# An antibody Fv against bacterial glutaredoxin

The binder covers a surface of bacterial glutaredoxin that runs from a helix and its adjoining glycine-rich loop, across a pair of strands, to a partly hydrophobic helical patch near the C-terminus. The structures and binding effects described here, however plausible, are computed rather than measured.

Target sequence: MAQIVLYTKSYCPYSKNCKIFLEEKNVDYSEKIVEDDPTLEKEMETKSGGRTDTPQVFINDHHIGTFDDLKALDSQGELDKMLDL

Starting design: VH: QVQLVQSGAEVKKPGSSVKVSCKASGGSFSSDAFSWVRQAPGQGLEWMGGIIPIFDLANYAQKFQGRVTITADESTSTAYMELSSLRSEDTAVYYCARIEPGNLGHALDVWGQGTTVTVSS VL: QSVLTQPPSVSEAPRQRVTISCSGSSSFLGNYAINWYQQLPGKAPKLLIYYNDDRPSGVSDRFSGSKSGTSASLAISGLQSEDEADYYCAASGNGILAKVFGGGTQLTVL

The predicted pose of the binder on its target:
């Protein structure tokens, strides 16, 4: 079962759309809301190689990228196997 | 205490292919990520591509797209890089290196010893 | 496509301090952490600094990294002849796999 972690901001449209995308695939995910949380913002930055934009997507502890990167993997036919679908 | 041991030096003719191996020990091969980086004589480091073995997911630098294939064999803890249609400018030392997920800014924290590939007619 | 730029060479006397710069576009450096690698002659690269200013276990505190605005720097204090090497700054590109390397800086200790 794939472990999915999202770092998000509450009012970020890309974060919202990323969650909808995963829910439409019927996969569970954990959400870490980083706005106004310096510890989580630092955690996201460190694990993403310095990124400050949201969402940042992790699958089984591997940094995938943003929602655009997740969609690119899906269009290439790679994502379902990574999600154990 | 992860170690990466690469296959030995190779001499190749133009137009042929080379496949370099990188055997990992002392770590969690399936959960790590691996990059291939080359260095031509007197030149800098150049990223070629990498793989996340648990996903069987490879990514390649645009320059090498279509000529490079990166694979992994989880049963032997070995990553492979194959470069086809070799040219003299592909003469270089080829390194594999590991990325431990989850921490440390995606750094390449363990490197193999390098494999010299010489392409000459 | 962002390119990391380093001076081709630097030199400094033993026991002195040297800095090696690494620059790129402001959008690139603002979005990515910088790692540094040391490559001794004839050897594989070795991780020296990760995430701008952190040192792996076993790396001397004579080596320090910094990033400010659109530039990163590696500083080496108390220069020793064993520090003669090539030094590369690097960043991750998109996701965990992609890497961007600077052109490298050859350090000579005179």
């Amino acid at each position: 079962m794939a472990q999915i972690v999202l770092y998000t901001k509450s009012y970020c449209p890309y974060s919202k759309n990323c969650k909808i995308f995963l829910e439409e695939k019927n996969v569970d995910y954990s959400e870490k809301i980083v706005e106004d949380d310096p510890t989580l913002e630092k955690e996201m930055e460190t694990k993403s190689g310095g990124r400050t934009d949201t969402p940042q997507v992790f699958i089984n502890d591997h940094h995938i990228g943003t929602f655009d990167d997740l969609k690119a993997l899906d269009s290439q036919g790679e994502l379902d196997k990574m999600l154990d679908l | 205490q992860v170690q990466l041991v690469q296959s030995g030096a190779e001499v190749k003719k133009p137009g042929s292919s080379v496949k370099v191996s990188c055997k990992a020990s002392g770590g969690s091969f399936s959960s790590d990520a691996f990059s291939w980086v080359r260095q031509a004589p007197g030149q800098g480091l150049e990223w070629m591509g990498g793989i996340i073995p648990i996903f069987d997911l490879a990514n390649y630098a645009q320059k090498f797209q279509g000529r490079v294939t990166i694979t992994a064999d989880e049963s032997t803890s070995t990553a492979y890089m194959e470069l086809s249609s070799l040219r003299s400018e592909d003469t270089a030392v080829y390194y594999c290196a590991r990325i431990e997920p989850g921490n440390l800014g995606h750094a390449l924290d363990v490197w193999g010893q390098g494999t010299t590939v010489t392409v000459s007619s | 496509q962002s390119v990391l730029t380093q001076p081709p060479s630097v030199s400094e006397a033993p026991r002195q301090r040297v800095t090696i710069s690494c620059s790129g576009s402001s959008s690139f450096l603002g979005n990515y952490a910088i790692n540094w690698y040391q490559q001794l002659p004839g050897k594989a690269p070795k991780l020296l600094i990760y995430y701008n200013d952190d040192r792996p276990s076993g790396v001397s505190d004579r080596f320090s990294g910094s990033k400010s605005g659109t530039s990163a720097s590696l500083a080496i204090s108390g220069l020793q002849s064993e520090d003669e090497a090539d030094y590369y700054c690097a960043a991750s590109g998109n996701g965990i796999l992609a890497k961007v390397f600077g052109g490298g800086t050859q350090l000579t200790v005179l």

Binder residues are marked VH or VL, and all others belong to the target. Numbering is sequential along each chain and follows no antibody scheme. Each mutant is made from, and compared with, the template, meaning the best design so far.

## The helical patch and the glycine-rich loop

Q: Is the VH L57F mutant predicted to be a poorer binder than the template?

A: No, it is predicted to be equivalent, and the template stays. VH Leu57, in CDR-H2, rests against target Leu73, Glu78 and Met82. Phenylalanine meets the same residues, so its larger hydrophobic side chain seems to add nothing.

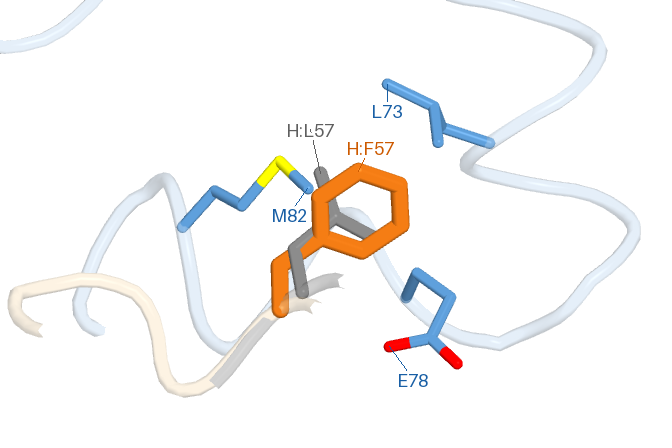
VH L57F beside target Leu73, Glu78 and Met82, with the old side chain gray, the new one orange and target residues blue. Dashes in these pictures mark polar contacts in a single prediction; the discussion ignores those that don't recur across predictions.

Q: Would VL N31S be expected to bind better or worse than the template?

A: Neither; predicted binding is about the same. VL Asn31, in CDR-L1, only grazes the target loop from Gly49 to Thr52. The shorter serine no longer reaches Thr52, apparently a negligible loss.

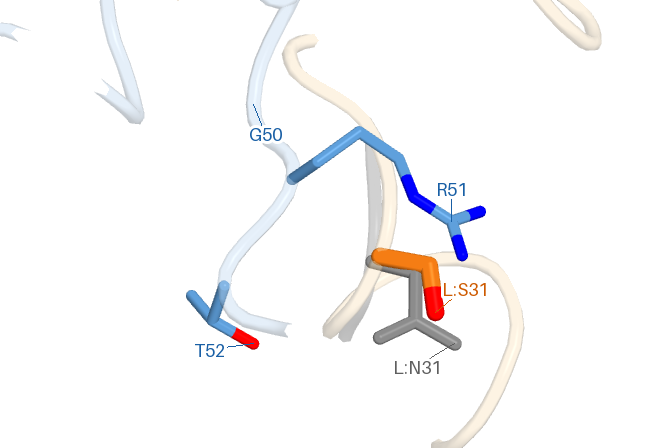
VL N31S beside target Gly50, Arg51 and Thr52.

Q: True or false: with VH H106Q, modelled binding falls short of the template's.

A: False; predicted binding is far better, and this mutant becomes the template. VH His106, in CDR-H3, hydrogen-bonds to the backbone of target Lys47 and lies against Ser48, Gly49 and His63. Glutamine keeps the bond and the Gly49 contact. Elsewhere, VH Pro101 gains contact with target Asp61, and VL Ile96 trades a backbone hydrogen bond with His63 for packing against Leu73. A flexible amide may let the neighboring loops settle better than a rigid ring does.

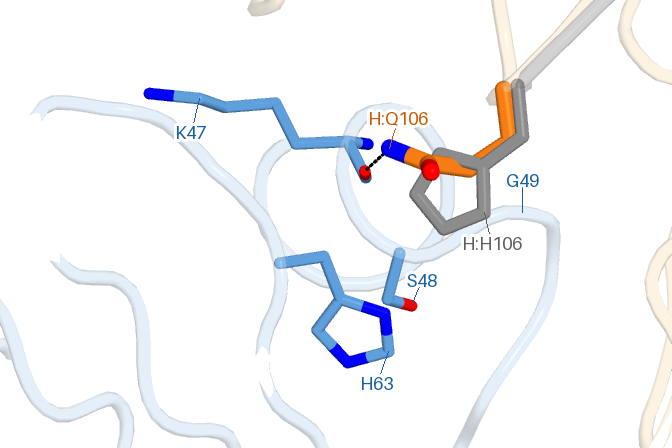
VH H106Q with target Lys47, Ser48, Gly49 and His63.

## Around the target's charged side chains

Q: How does VL N94D affect predicted affinity?

A: It has no discernible effect in the model. VL Asn94, in CDR-L3, bonds to target Asp69 in the starting design but has no stable contact in the current template. Aspartate puts a like charge near Asp69 without evident cost, perhaps because water screens it.

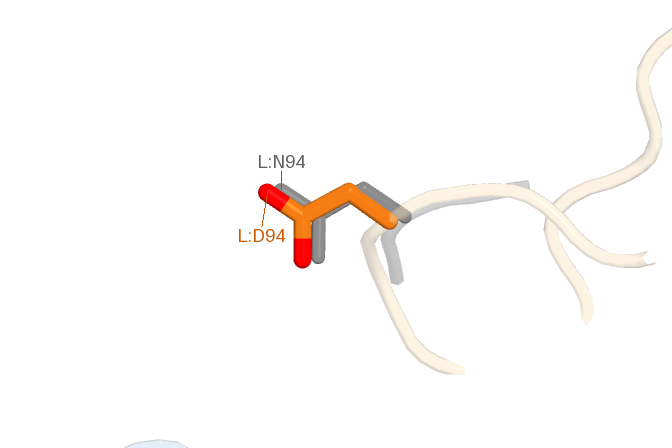
The VL N94D swap, with no target residue near enough to be drawn.

Q: A quick check on VL Y32S: predicted gain, loss or wash?

A: A predicted wash. The ring of VL Tyr32 leans on target Arg51, whereas serine merely brushes Gly49 and Gly50. VL Asn31 gains a hydrogen bond to the Thr52 backbone, while VH Asp56 loses one to Lys81. These changes may offset each other.

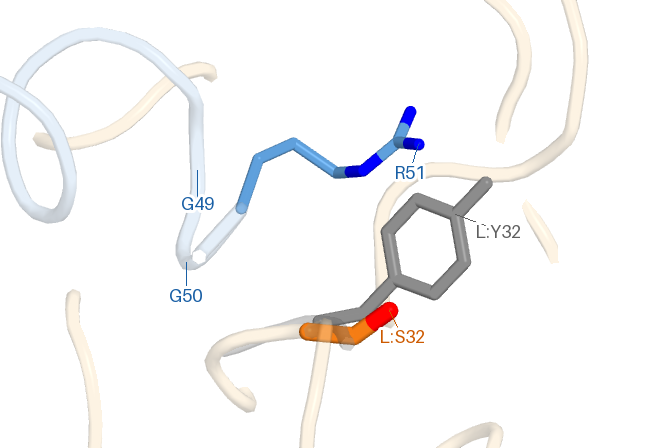
VL Y32S beside target Gly49, Gly50 and Arg51.

Q: Is VH D56G modelled as a poorer binder than the template?

A: Yes, it is predicted to be poorer, so aspartate stays. The backbone of VH Asp56 hydrogen-bonds to target Lys81, and glycine holds no lasting contact. That bond also disappears in VL Y32S without penalty, so the cost may come from glycine loosening CDR-H2.

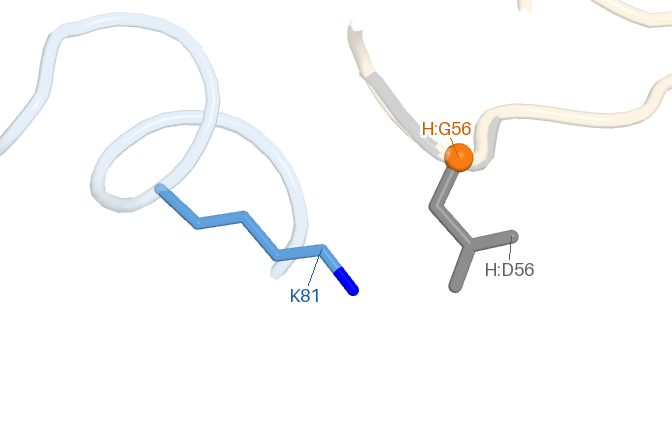
VH D56G next to target Lys81.

Q: Should VH N103H bind better or worse than the template in the model?

A: Neither; the prediction is about the same. Neither asparagine nor histidine engages the target consistently from this CDR-H3 position, which probably explains the tolerance.

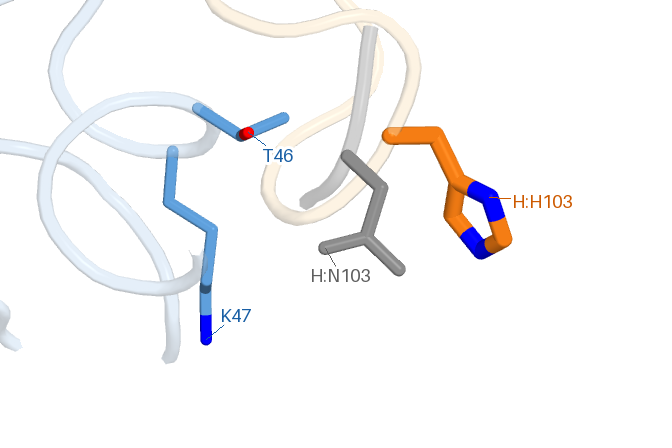
VH N103H with target Thr46 and Lys47.

Q: True or false: VL A33Y is predicted to bind less well than the template.

A: False; it is predicted to bind just as well, and the template is unchanged. VL Ala33 shares a backbone-to-backbone hydrogen bond with target Gly49. Tyrosine preserves it, bonds to Lys42 and lies across Glu45, Thr46, Gly49 and Gly50. VH Gln106 gains bonds to His63 and the Ser48 backbone but leaves Gly49, and VL Tyr51 loses its hold on Glu45. New contacts seem to come at the expense of old ones.

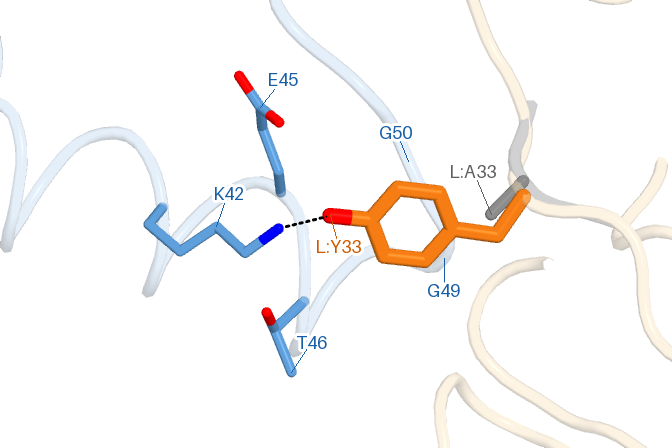
VL A33Y among target Lys42, Glu45, Thr46, Gly49 and Gly50.

## The strands around target His62

Q: What does VH F55T do to computed affinity?

A: Predicted affinity falls sharply. VH Phe55 nestles against target Ile59, Asn60, His62 and Met82, and its backbone bonds to Lys81. The threonine mutant cannot be placed reliably on the target, so its contacts are unknown. A small polar side chain presumably cannot cover the surface that the aromatic ring does.

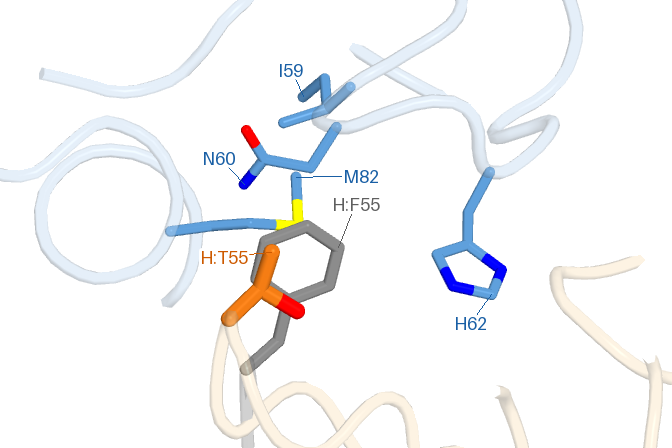
VH F55T with target Ile59, Asn60, His62 and Met82.

Q: Is VH A33D a computed gain, loss or wash?

A: A predicted loss. VH Ala33, in CDR-H1, hardly reaches target His62, while aspartate hydrogen-bonds to it. VH Ile54 also gains contact with His62, and VH Gln106 with Ser48. However, the backbone bonds from VH Ser31 to His62 and from VH Asp56 to Lys81 vanish, as does the contact of VH Pro101 with Asp61. Accommodating the charge may disturb more than its bond repays.

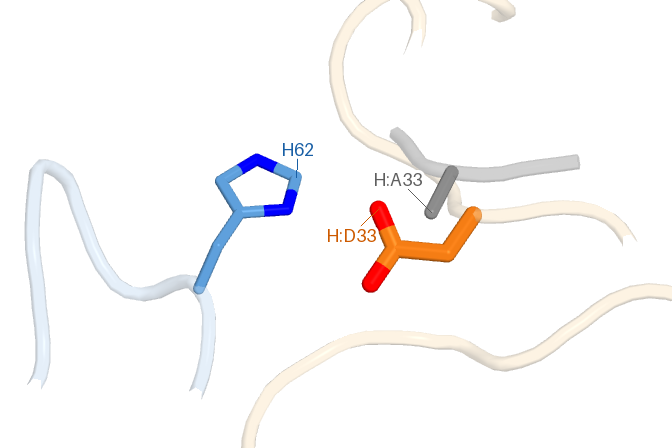
VH A33D next to target His62.

## Along the target's Thr46 helix and adjoining loop

Q: Is VL G30T expected to be a poorer binder than the template?

A: No, it is modelled as equivalent. Glycine and threonine both just skim target Gly50 and Thr52, suggesting room for a side chain but little for it to grip.

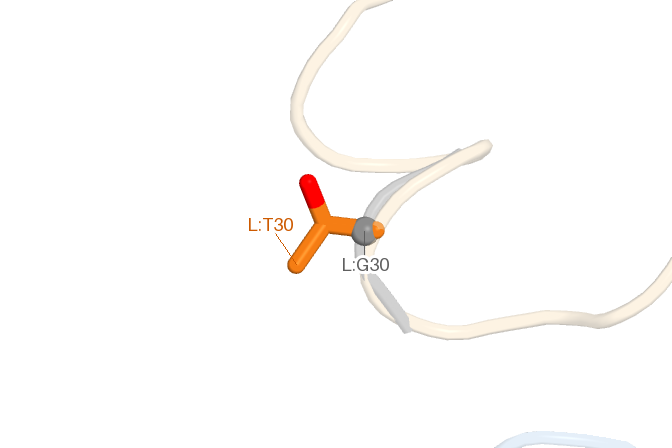
The VL G30T swap, shown without target residues.

Q: Would VH G105Y be predicted to bind better or worse than the template?

A: Far worse, by the prediction. VH Gly105 makes only glancing contact with target Thr46 and Gly49, and so does tyrosine, so the contacts do not explain the drop. The ring may be too bulky for this part of CDR-H3.

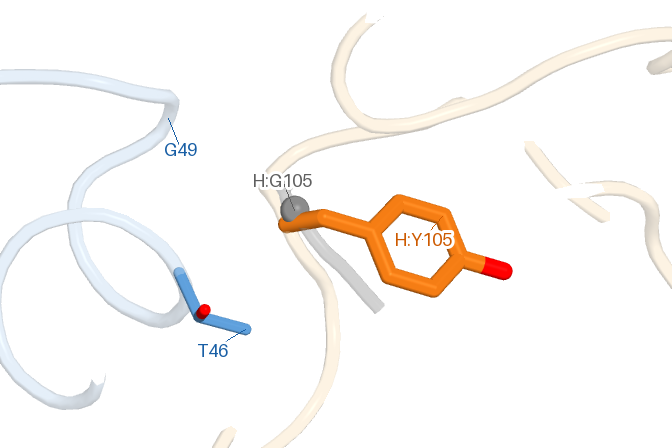
VH G105Y beside target Thr46 and Gly49.

Q: True or false: with VL A33I, predicted binding no longer matches the template's.

A: True, it is predicted to bind less well. Isoleucine presses against target Thr46, Gly49 and Gly50 but forfeits alanine's backbone bond with Gly49, and the hydrogen bond from VL Tyr51 moves from Glu45 to Thr46. Since tyrosine keeps that backbone bond and is tolerated, branching close to the backbone is a likelier cause than size.

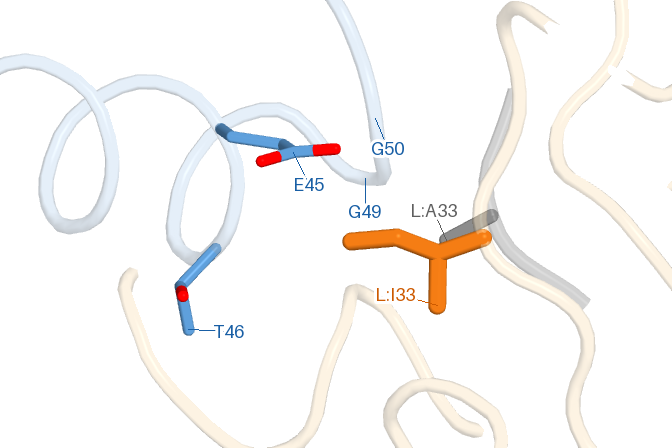
VL A33I with target Glu45, Thr46, Gly49 and Gly50.

Q: What is the effect of VL Y51K on modelled affinity?

A: Predicted affinity shows no clear change. VL Tyr51, in CDR-L2, lies along target Lys42, Glu45 and Thr46 and hydrogen-bonds to Glu45. Lysine instead touches and bonds to Thr46, forming no salt bridge with Glu45, and VH Asp56 loses its bond to Lys81. This helix seems to accept either polar partner.

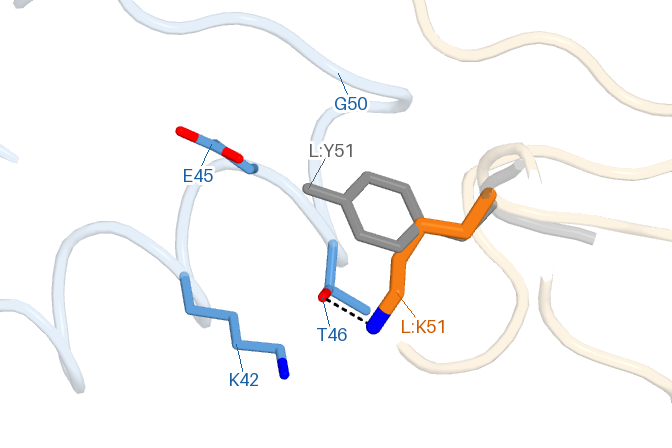
VL Y51K with target Lys42, Glu45, Thr46 and Gly50.

Q: A quick check on VH G105A: predicted gain, loss or wash?

A: A predicted gain, and the swap joins VH H106Q in the template. Where glycine only grazes target Thr46 and Gly49, alanine forms a backbone-to-backbone hydrogen bond with Thr46. A methyl group restricts backbone motion and may steady the loop without tyrosine's bulk.

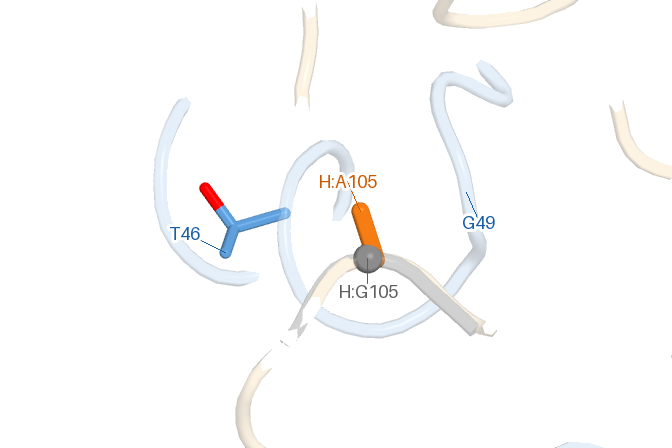
VH G105A beside target Thr46 and Gly49.

Q: Is VL N31K predicted to be a poorer binder than this template?

A: Yes, it is modelled as poorer, so asparagine stays. In place of asparagine's faint loop contacts, lysine lies against target Arg51 and pairs with its backbone. This brings two positive charges together, and repulsion plausibly outweighs the new contacts, given that neutral serine is tolerated.

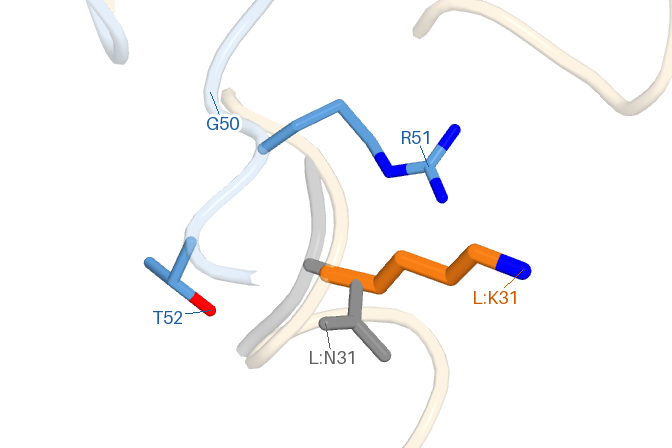
VL N31K beside target Gly50, Arg51 and Thr52.

## The CDR-H3 base and CDR-L1

Q: Would VH I99E be expected to bind better or worse than the template?

A: Better, according to the prediction, and the swap is carried forward. Neither isoleucine nor glutamate keeps contact with the target. Yet VH Gln106 gains hydrogen bonds to target His63 and the Ser48 backbone, and the VH Phe55 backbone bonds to Lys81, while VH Ala105 loses its bond with Thr46. The benefit appears indirect, perhaps through a shift at the base of CDR-H3.

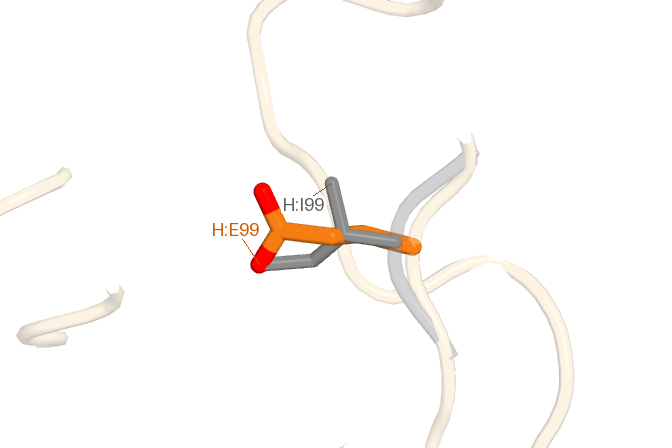
The VH I99E swap, with no target residue close enough to appear.

Q: True or false: on the updated template, VL Y32S weakens predicted binding.

A: False; modelled binding is again about equal, and tyrosine stays. Serine gives up the ring's contact with target Arg51 and lightly touches Gly49 and Gly50. VL Asn31 may compensate, as it now rests on Arg51 and bonds to the Thr52 backbone.

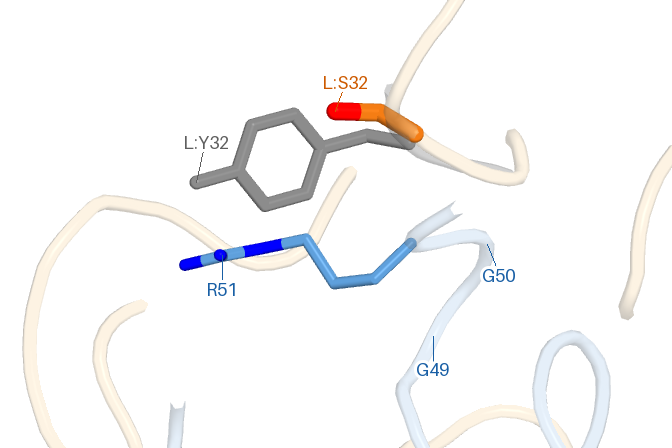
VL Y32S with target Gly49, Gly50 and Arg51.

## The whole interface

The best design combines VH H106Q, G105A and I99E. It is predicted to bind far better than the starting design, and its interface is modelled with confidence.

Final design: VH: QVQLVQSGAEVKKPGSSVKVSCKASGGSFSSDAFSWVRQAPGQGLEWMGGIIPIFDLANYAQKFQGRVTITADESTSTAYMELSSLRSEDTAVYYCAREEPGNLAQALDVWGQGTTVTVSS VL: QSVLTQPPSVSEAPRQRVTISCSGSSSFLGNYAINWYQQLPGKAPKLLIYYNDDRPSGVSDRFSGSKSGTSASLAISGLQSEDEADYYCAASGNGILAKVFGGGTQLTVL

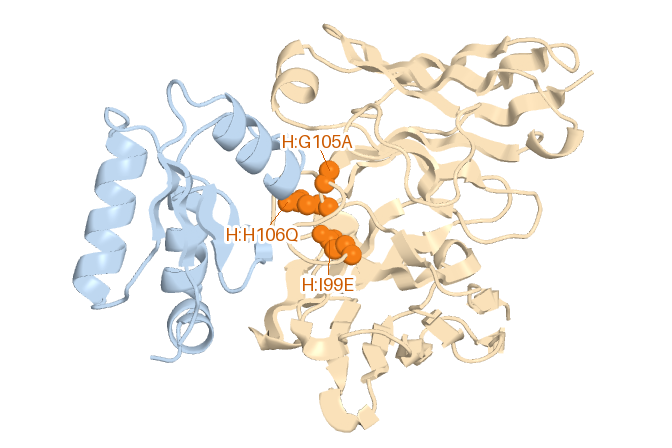
The final complex, with the target pale blue, the binder pale orange and side chains that differ from the start as orange spheres.

On the target's strands and helical patch, the predictions favor hydrophobic cover: an aromatic ring at VH 55, leucine or phenylalanine at VH 57, VH Ile52 and VH Pro101 against His62, and VL Ile96 against Ile64 and Leu73. VH Asp56, whose backbone meets target Lys81, is preferred to glycine.

Along the Thr46 helix and glycine-rich loop, they favor hydrogen bonds to the target's backbone. That calls for glutamine at VH 106 and a residue at VL 33, such as alanine or tyrosine, that preserves the Gly49 bond. A small alanine at VH 105 and glutamate at VH 99 appear to help by shaping CDR-H3. VH 103 and VL 30, 32, 51 and 94 tolerate the swaps tried.

The predictions argue against a small polar residue at VH 55, a bulky ring at VH 105, branching near the backbone at VL 33, aspartate at VH 33 and a positive charge at VL 31 beside target Arg51.